# Reshaping a nanobody against a Streptomyces WXG100 protein

The starting design is a 122-residue nanobody that rests against the helices of its target, a WXG100 family type VII secretion protein from Streptomyces, possibly just one domain of it.

Target: MGSYNFDAAQILSQQLTQLEWKLKWLAGVRAQQRRALLGDETSDNWSGPKRHAFEQEFQRGQMALEQLAASAQQTKREVDKATAQARLQG

Starting nanobody: QVQLQESGGGLVQAGGSLRLSCAASGTIFSDDLMGWYRQAPGKEREFVATINTGGDTIYADSVKGRFTISRDNAKNTVYLQMNSLKPEDTAVYYCAVFHYSGSSISDVTIYWGQGTQVTVSS

Structure prediction before any mutation:
Amino acid sequence: MGSYNFDAAQILSQQLTQLEWKLKWLAGVRAQQRRALLGDETSDNWSGPKRHAFEQEFQRGQMALEQLAASAQQTKREVDKATAQARLQG
Amino acid sequence: QVQLQESGGGLVQAGGSLRLSCAASGTIFSDDLMGWYRQAPGKEREFVATINTGGDTIYADSVKGRFTISRDNAKNTVYLQMNSLKPEDTAVYYCAVFHYSGSSISDVTIYWGQGTQVTVSS
């Protein structure tokens, strides 16, 4: 009845925060690397089909990171809500 | 806008230590990441370390155990303690802020400092 595990919930909430910021960091690193790769406007690959393929693959990666971060955020909100509800009942 | 000013670089013998500082002016949000990158002559800029507002850190493998990043949130200042320095640590060290202005983690603006030279002699 009063068996909600507050310690486990806090650990999980912290781990989800850790995951979210690591995904944010990775998205930023990928953006920096893209800028470094595309900085030469005059290269033959800059405006051709290879550039379009690179841009599509880059955006797919950013979307995947975004989806994982959103899932971590939502799970953290659910954990924190459950913790808050348990405290009100205690 | 964020402006960054590095300090603490210099010449040091192998095995020695240096402490870099980077003061940020302007607005730093709780979601922003501060960190250090470096660029040796003829090489691409490479990641060194990053820290979030909660104090969690990520390091490049090449510096783990030797470098420690820290931040003072009240001063918007990030530090890099560099111990057991090696000649391959010679580079210009850049402070960076990854600023996330939108709801998407892909909406990142990267602010760079002007760099501070670190030279490690054998």

Numbering runs sequentially along each chain, with no antibody scheme. The nanobody's CDR1 and CDR2 loops, with framework Phe47, gather around target Trp21 and Trp25, while CDR3 reaches from target Lys24 across to Glu66.

All structures here are computer models, and every binding outcome is a prediction drawn from them. Each variant mutates the nanobody and is compared with the parent sequence, the best design so far.

## Leu33Phe and Ser106Lys

Leu33 in CDR1 lies against target Trp21 and Trp25, while Ser106 in CDR3 only grazes target Gln62 and Glu66. What's your call: keep, cut, or indifferent?

Result: Cut; predicted binding worsens. The variant finds no reliable docking position. Both side chains grow, so crowding is plausible, but either could be responsible.

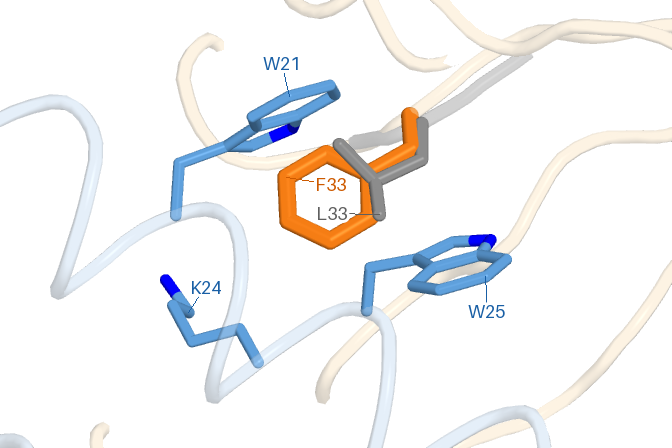
Leu33Phe beside target Trp21, Lys24 and Trp25, with the old side chain gray, the new one orange and target residues blue. Throughout, dashed lines are the polar contacts of just the one model drawn; the description keeps to bonds found in a majority of the models.

## Ser106Thr

This mutation adds a methyl group to the serine at the edge of target Gln62 and Glu66. What's the effect on binding?

Result: Positive, the prediction says, and Thr106 joins the parent sequence. It packs against Gln62 and hydrogen-bonds to Glu66 through both side chain and backbone. Neighboring Ile105 gains target Ala69, although Asp56 loses its packing on target Gln18. A small, branched side chain probably seats the loop more snugly.

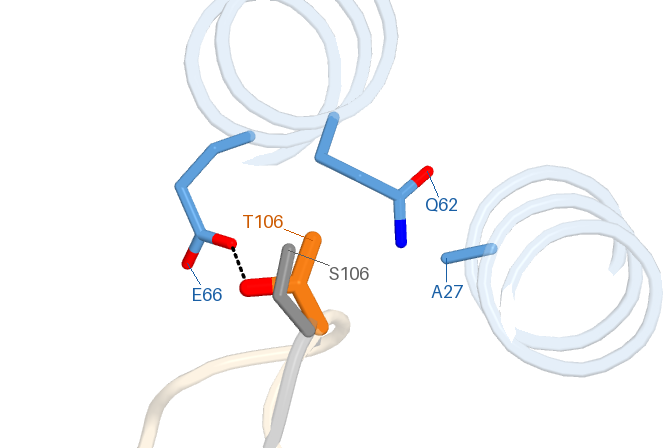
Ser106Thr with target Ala27, Gln62 and Glu66.

## Leu33Val and Tyr100Met

Leu33 touches both target tryptophans. Tyr100 in CDR3 rests on target Lys24 and hydrogen-bonds to its backbone. Might this variant be expected to bind more poorly?

Result: Yes, much poorer binding is expected, and no convincing complex emerges. Valine has less reach than leucine, and methionine lacks tyrosine's ring and hydroxyl. Either loss could matter.

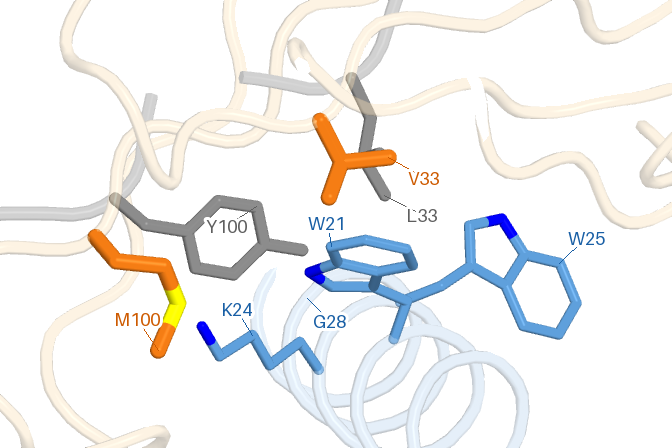
Leu33Val and Tyr100Met near target Trp21, Lys24, Trp25 and Gly28.

## Phe98Leu and Ser103Pro

In CDR3, Phe98 covers target Gly28 and Val29, and Ser103 brushes target Glu66. Keep, cut, or indifferent?

Result: Cut; modelled binding falls sharply, leaving the placement uncertain. A flat ring may suit the open helix surface at a glycine better than leucine does, but proline could also distort the loop.

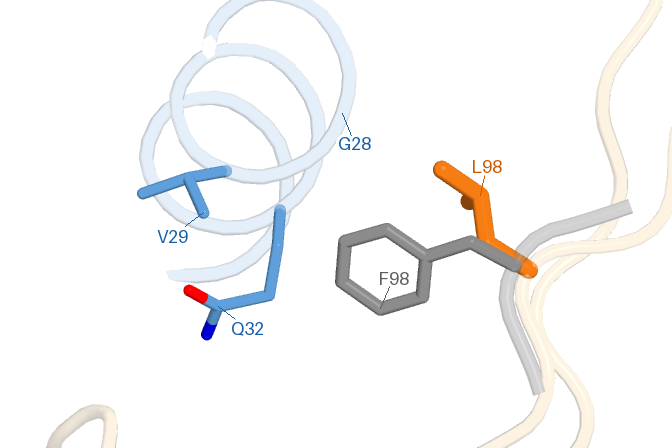
Phe98Leu, overlaid on the parent's pose, with target Gly28, Val29 and Gln32.

## Thr50Val and Thr57Leu

In CDR2, Thr50 sits against target Trp21 and Trp25, while Thr57 hardly reaches Trp21. How does binding respond?

Result: Neutral, by prediction, so the parent stays. Val50 keeps both contacts, Leu57 remains peripheral, and Phe98 picks up Trp25. Valine is close to threonine in shape, which suggests the hydroxyl at 50 contributes little.

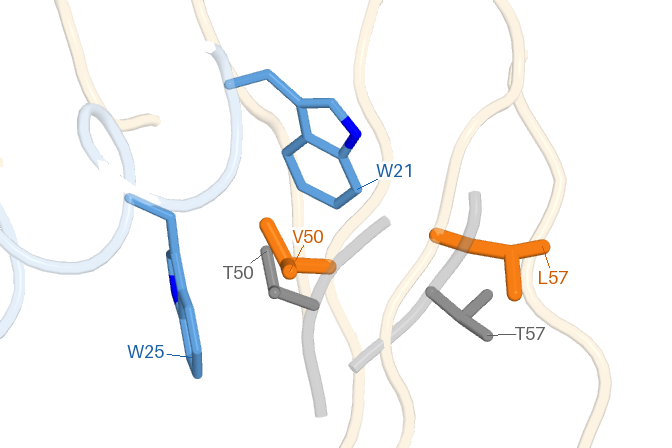
Thr50Val and Thr57Leu beside target Trp21 and Trp25.

## Tyr100Ile and Ser104Gly

Tyr100 holds target Lys24 by packing and a hydrogen bond, and Ser104 in CDR3 hydrogen-bonds to target Glu66. Should we expect weaker binding?

Result: Yes, far weaker binding is predicted, with no dependable pose. Both hydrogen-bonding hydroxyls disappear, and glycine may loosen the loop. Their separate costs are unknown.

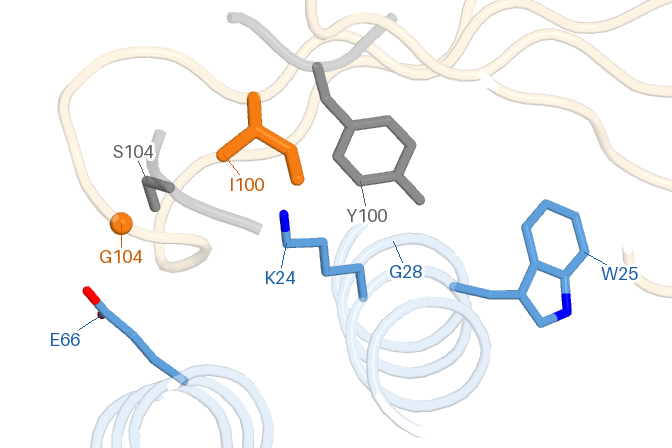
Tyr100Ile and Ser104Gly with target Lys24, Trp25, Gly28 and Glu66.

## Thr50Ile

The threonine touching target Trp21 and Trp25 becomes larger and nonpolar. Is this one to keep, one to cut, or a matter of indifference?

Result: Indifferent; computed binding is flat, and the parent is retained. Ile50 touches both tryptophans and Phe98 gains Trp25, but the backbones of Ile105 and Thr106 lose their hydrogen bonds to target Glu66. These changes may offset each other.

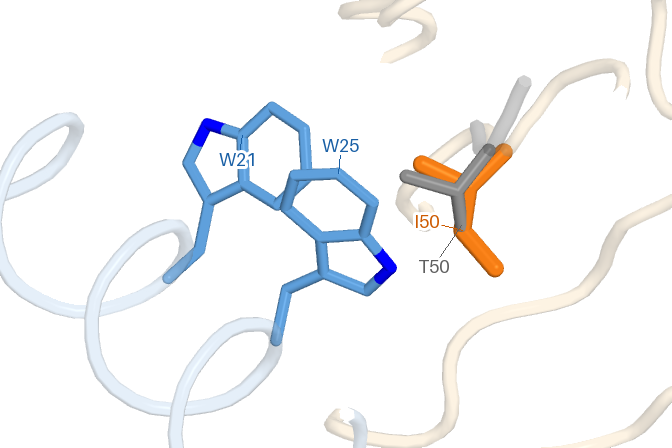
Thr50Ile next to target Trp21 and Trp25.

## Ile105Ala

Ile105 in CDR3 nestles among target Leu23, Lys24, Ala27, Leu65, Glu66 and Ala69, and its backbone hydrogen-bonds to Glu66. What does alanine do to binding?

Result: The predicted effect is strongly negative, and the nanobody no longer docks convincingly. This single mutation points to Ile105 as an anchor. Alanine's lone methyl group probably leaves a largely hydrophobic pocket between the helices unfilled.

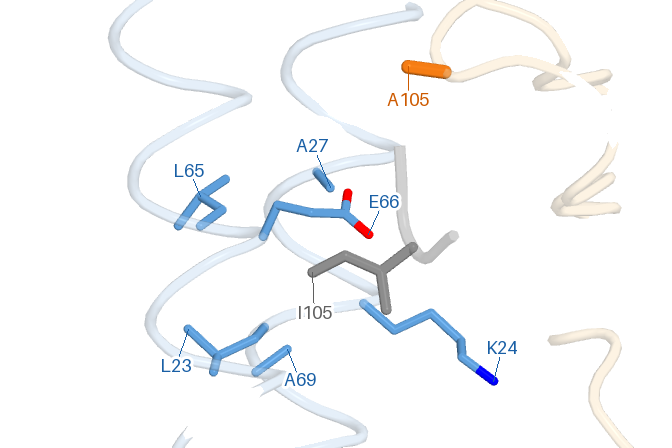
Ile105Ala, overlaid on the parent's pose, amid target Leu23, Lys24, Ala27, Leu65, Glu66 and Ala69.

## Thr106Phe

Thr106 leans on target Gln62 and hydrogen-bonds to target Glu66. Might phenylalanine here be expected to bind more poorly?

Result: Yes, the prediction is much poorer, and no trustworthy pose forms. The ring is probably too bulky for a site where the loop runs close to the helix.

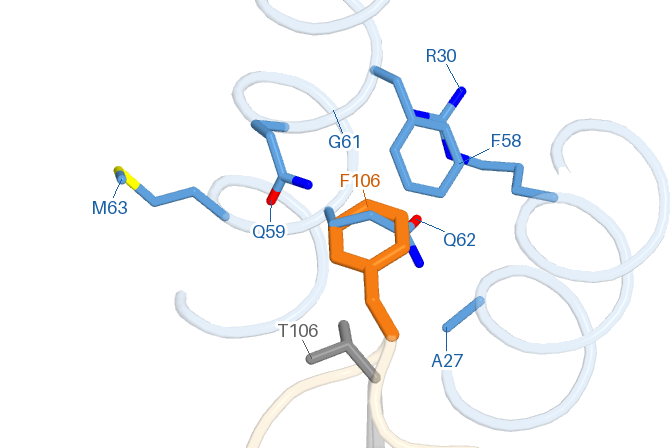
Thr106Phe, overlaid on the parent's pose, near target Ala27, Arg30, Gln62 and Met63.

## Thr50Leu and Ile110Leu

Thr50 contacts target Trp21 and Trp25, and Ile110 in CDR3 rests on target Gln32. What's the call: keep, cut, or indifferent?

Result: Cut; binding is predicted to worsen. Leu110 still meets Gln32, but Leu50 touches only Trp25. Threonine, valine and isoleucine all branch next to the backbone, and that shape may fit position 50 better, though Leu110 could share the blame.

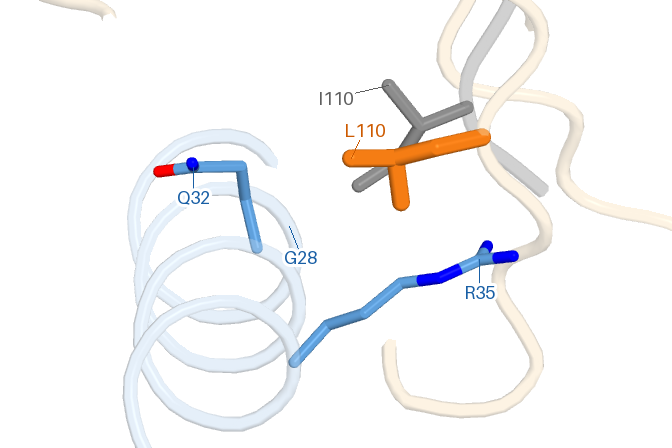
Ile110Leu with target Gly28, Gln32 and Arg35.

## Ile58Phe

Ile58 in CDR2 packs against target Trp21 and Trp25. What's the effect of an aromatic ring here?

Result: Negative, with a large predicted loss. Phe58 keeps Trp25 but gives up Trp21. The rigid ring may fit awkwardly beside the tryptophans, although the contacts alone hardly explain so steep a drop.

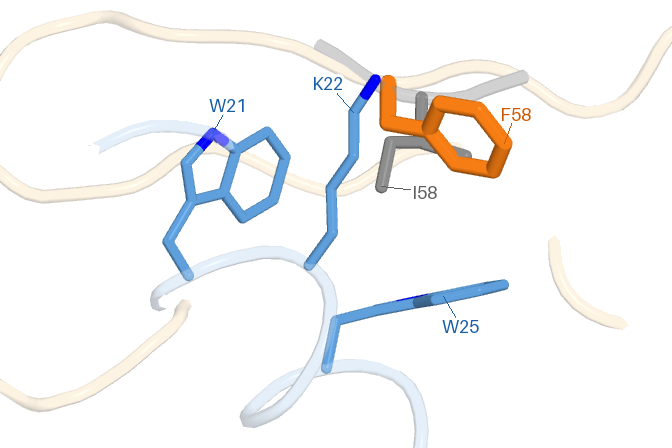
Ile58Phe beside target Trp21, Lys22 and Trp25.

## Asp31Ser and Asp56Phe

Asp31 in CDR1 makes a salt bridge and a backbone hydrogen bond with target Lys24. Asp56 in CDR2 hydrogen-bonds to target Gln18 and touches Trp21. Would you expect poorer binding?

Result: No; the variant is predicted to bind better, and both mutations enter the parent sequence. Ser31 keeps only the backbone bond. Phe56 spreads over target Gln18, Trp21 and Lys22, while Thr50 and Ile58 lose touch with Trp21. Burying more surface under the ring may outweigh the lost polar contacts, but neither mutation is tested alone.

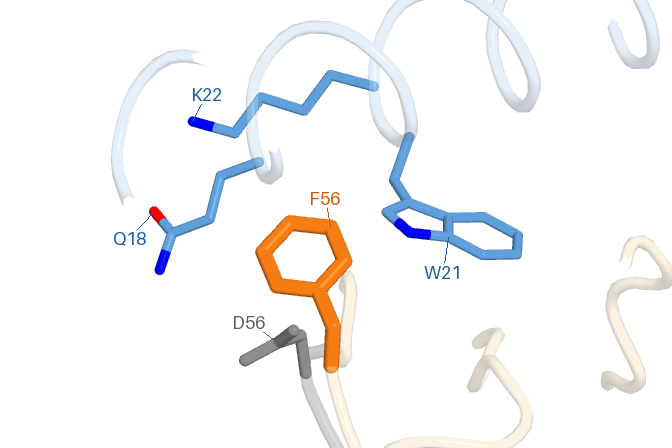
Asp56Phe with target Gln18, Trp21 and Lys22.

## Thr106Ile

Thr106 contacts target Gln62 and makes two hydrogen bonds to target Glu66. Isoleucine has the same branching but no hydroxyl. Keep, cut, or indifferent?

Result: Indifferent; predicted binding holds steady, and Thr106 stays. Ile106 packs against Gln62 and Glu66 with neither hydrogen bond. Given the serine and phenylalanine results, a compact, branched shape seems to matter more here than polarity.

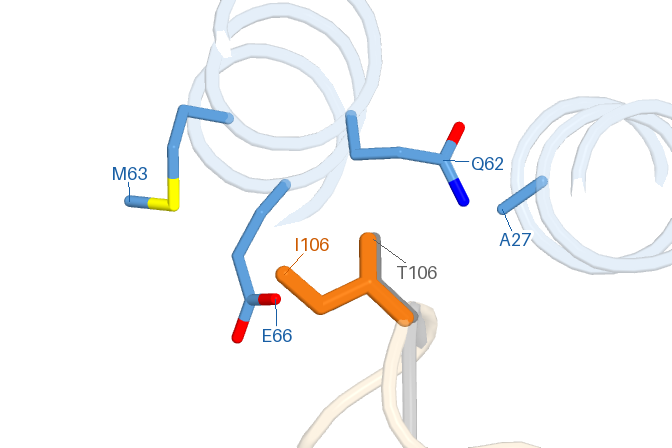
Thr106Ile near target Ala27, Gln62, Met63 and Glu66.

## Phe98Leu and Ile105Pro

Phe98 lies over target Gly28 and Val29. Ile105 fills the pocket around target Ala27 and Leu65, with a backbone hydrogen bond to Glu66. What happens to binding?

Result: The computed effect is heavily negative, with no settled pose. Proline has less reach than isoleucine and no backbone NH to donate. Phe98Leu again has a companion mutation, so its own cost remains unknown.

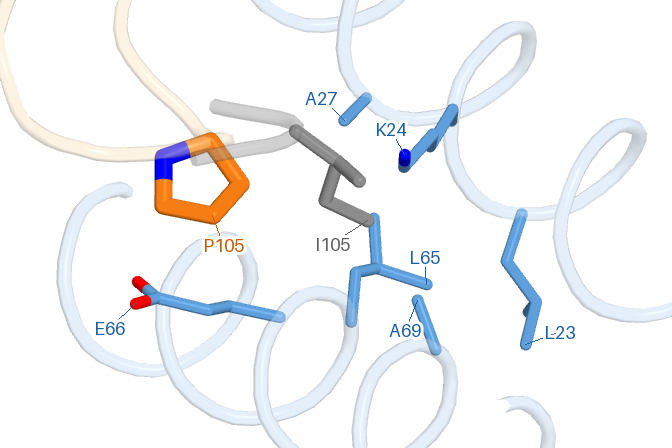
Ile105Pro among target Leu23, Lys24, Ala27, Leu65, Glu66 and Ala69.

## Leu33Gly and Ser104Asn

Leu33 presses on target Trp21 and Trp25, and Ser104 hydrogen-bonds to target Glu66. Might this pair be expected to weaken binding?

Result: Yes, a severe loss is expected, and the model cannot place the nanobody reliably. Glycine probably leaves a gap against the tryptophans, while asparagine may not reproduce serine's hydrogen-bond geometry.

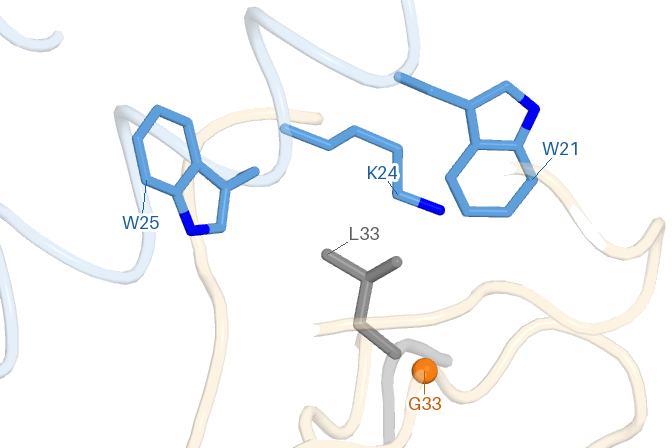
Leu33Gly, overlaid on the parent's pose, with target Trp21, Lys24 and Trp25.

## Phe29Ser and Ile58Leu

Phe29 in CDR1 has no consistent contact with the target. Ile58 now touches target Lys22 and Trp25. Your call: keep, cut, or indifferent?

Result: Keep; predicted binding improves, and both mutations are carried forward. Ser29 makes no lasting contact either, and Leu58 touches only Trp25, so the contacts don't explain the gain. Leucine may fit more comfortably, or serine may alter how CDR1 sits.

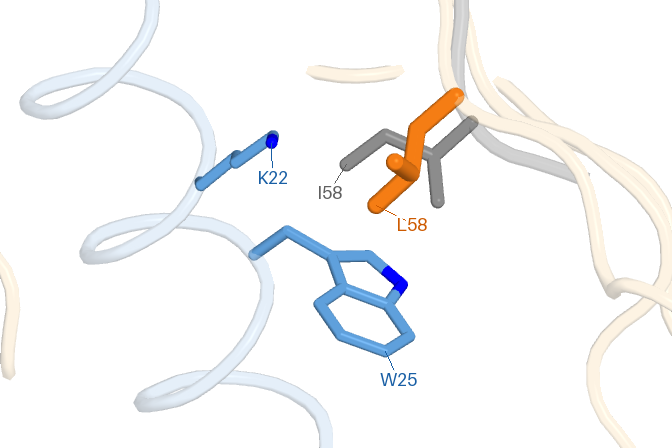
Ile58Leu beside target Lys22 and Trp25.

## What this target wants

The best design combines Phe29Ser, Asp31Ser, Asp56Phe, Ile58Leu and Ser106Thr. It has a confidently modelled interface and is predicted to bind far better than the starting nanobody.

Final nanobody: QVQLQESGGGLVQAGGSLRLSCAASGTISSSDLMGWYRQAPGKEREFVATINTGGFTLYADSVKGRFTISRDNAKNTVYLQMNSLKPEDTAVYYCAVFHYSGSSITDVTIYWGQGTQVTVSS

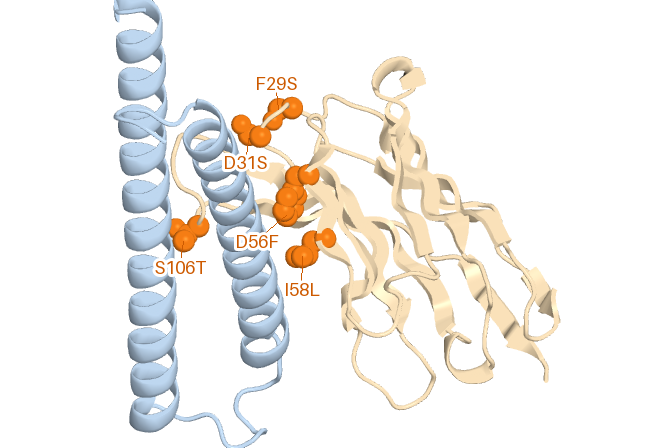
The final complex, with the target pale blue, the nanobody pale orange and side chains that differ from the start as orange spheres.

The predictions favor a close, mostly hydrophobic cover for target Trp21 and Trp25, provided by nanobody Leu33, Phe47, Thr50, Asn52, Phe56 and Leu58. Position 50 tolerates threonine, valine or isoleucine. The best design has an aromatic ring at 56 and an aliphatic chain at 58, and it does without the salt bridge from 31 to target Lys24.

In CDR3, they favor isoleucine at 105 to fill the pocket between the helices, and a compact, branched residue at 106 beside target Gln62 and Glu66. Phe98 over target Gly28, Tyr100 on target Lys24 and Ser104 at target Glu66 look worth preserving, as does Leu33 in CDR1, although all four are only ever changed in pairs of mutations.

The clearest things to avoid, each predicted to be very costly on its own, are shrinking Ile105 to alanine and placing phenylalanine at 58 or 106.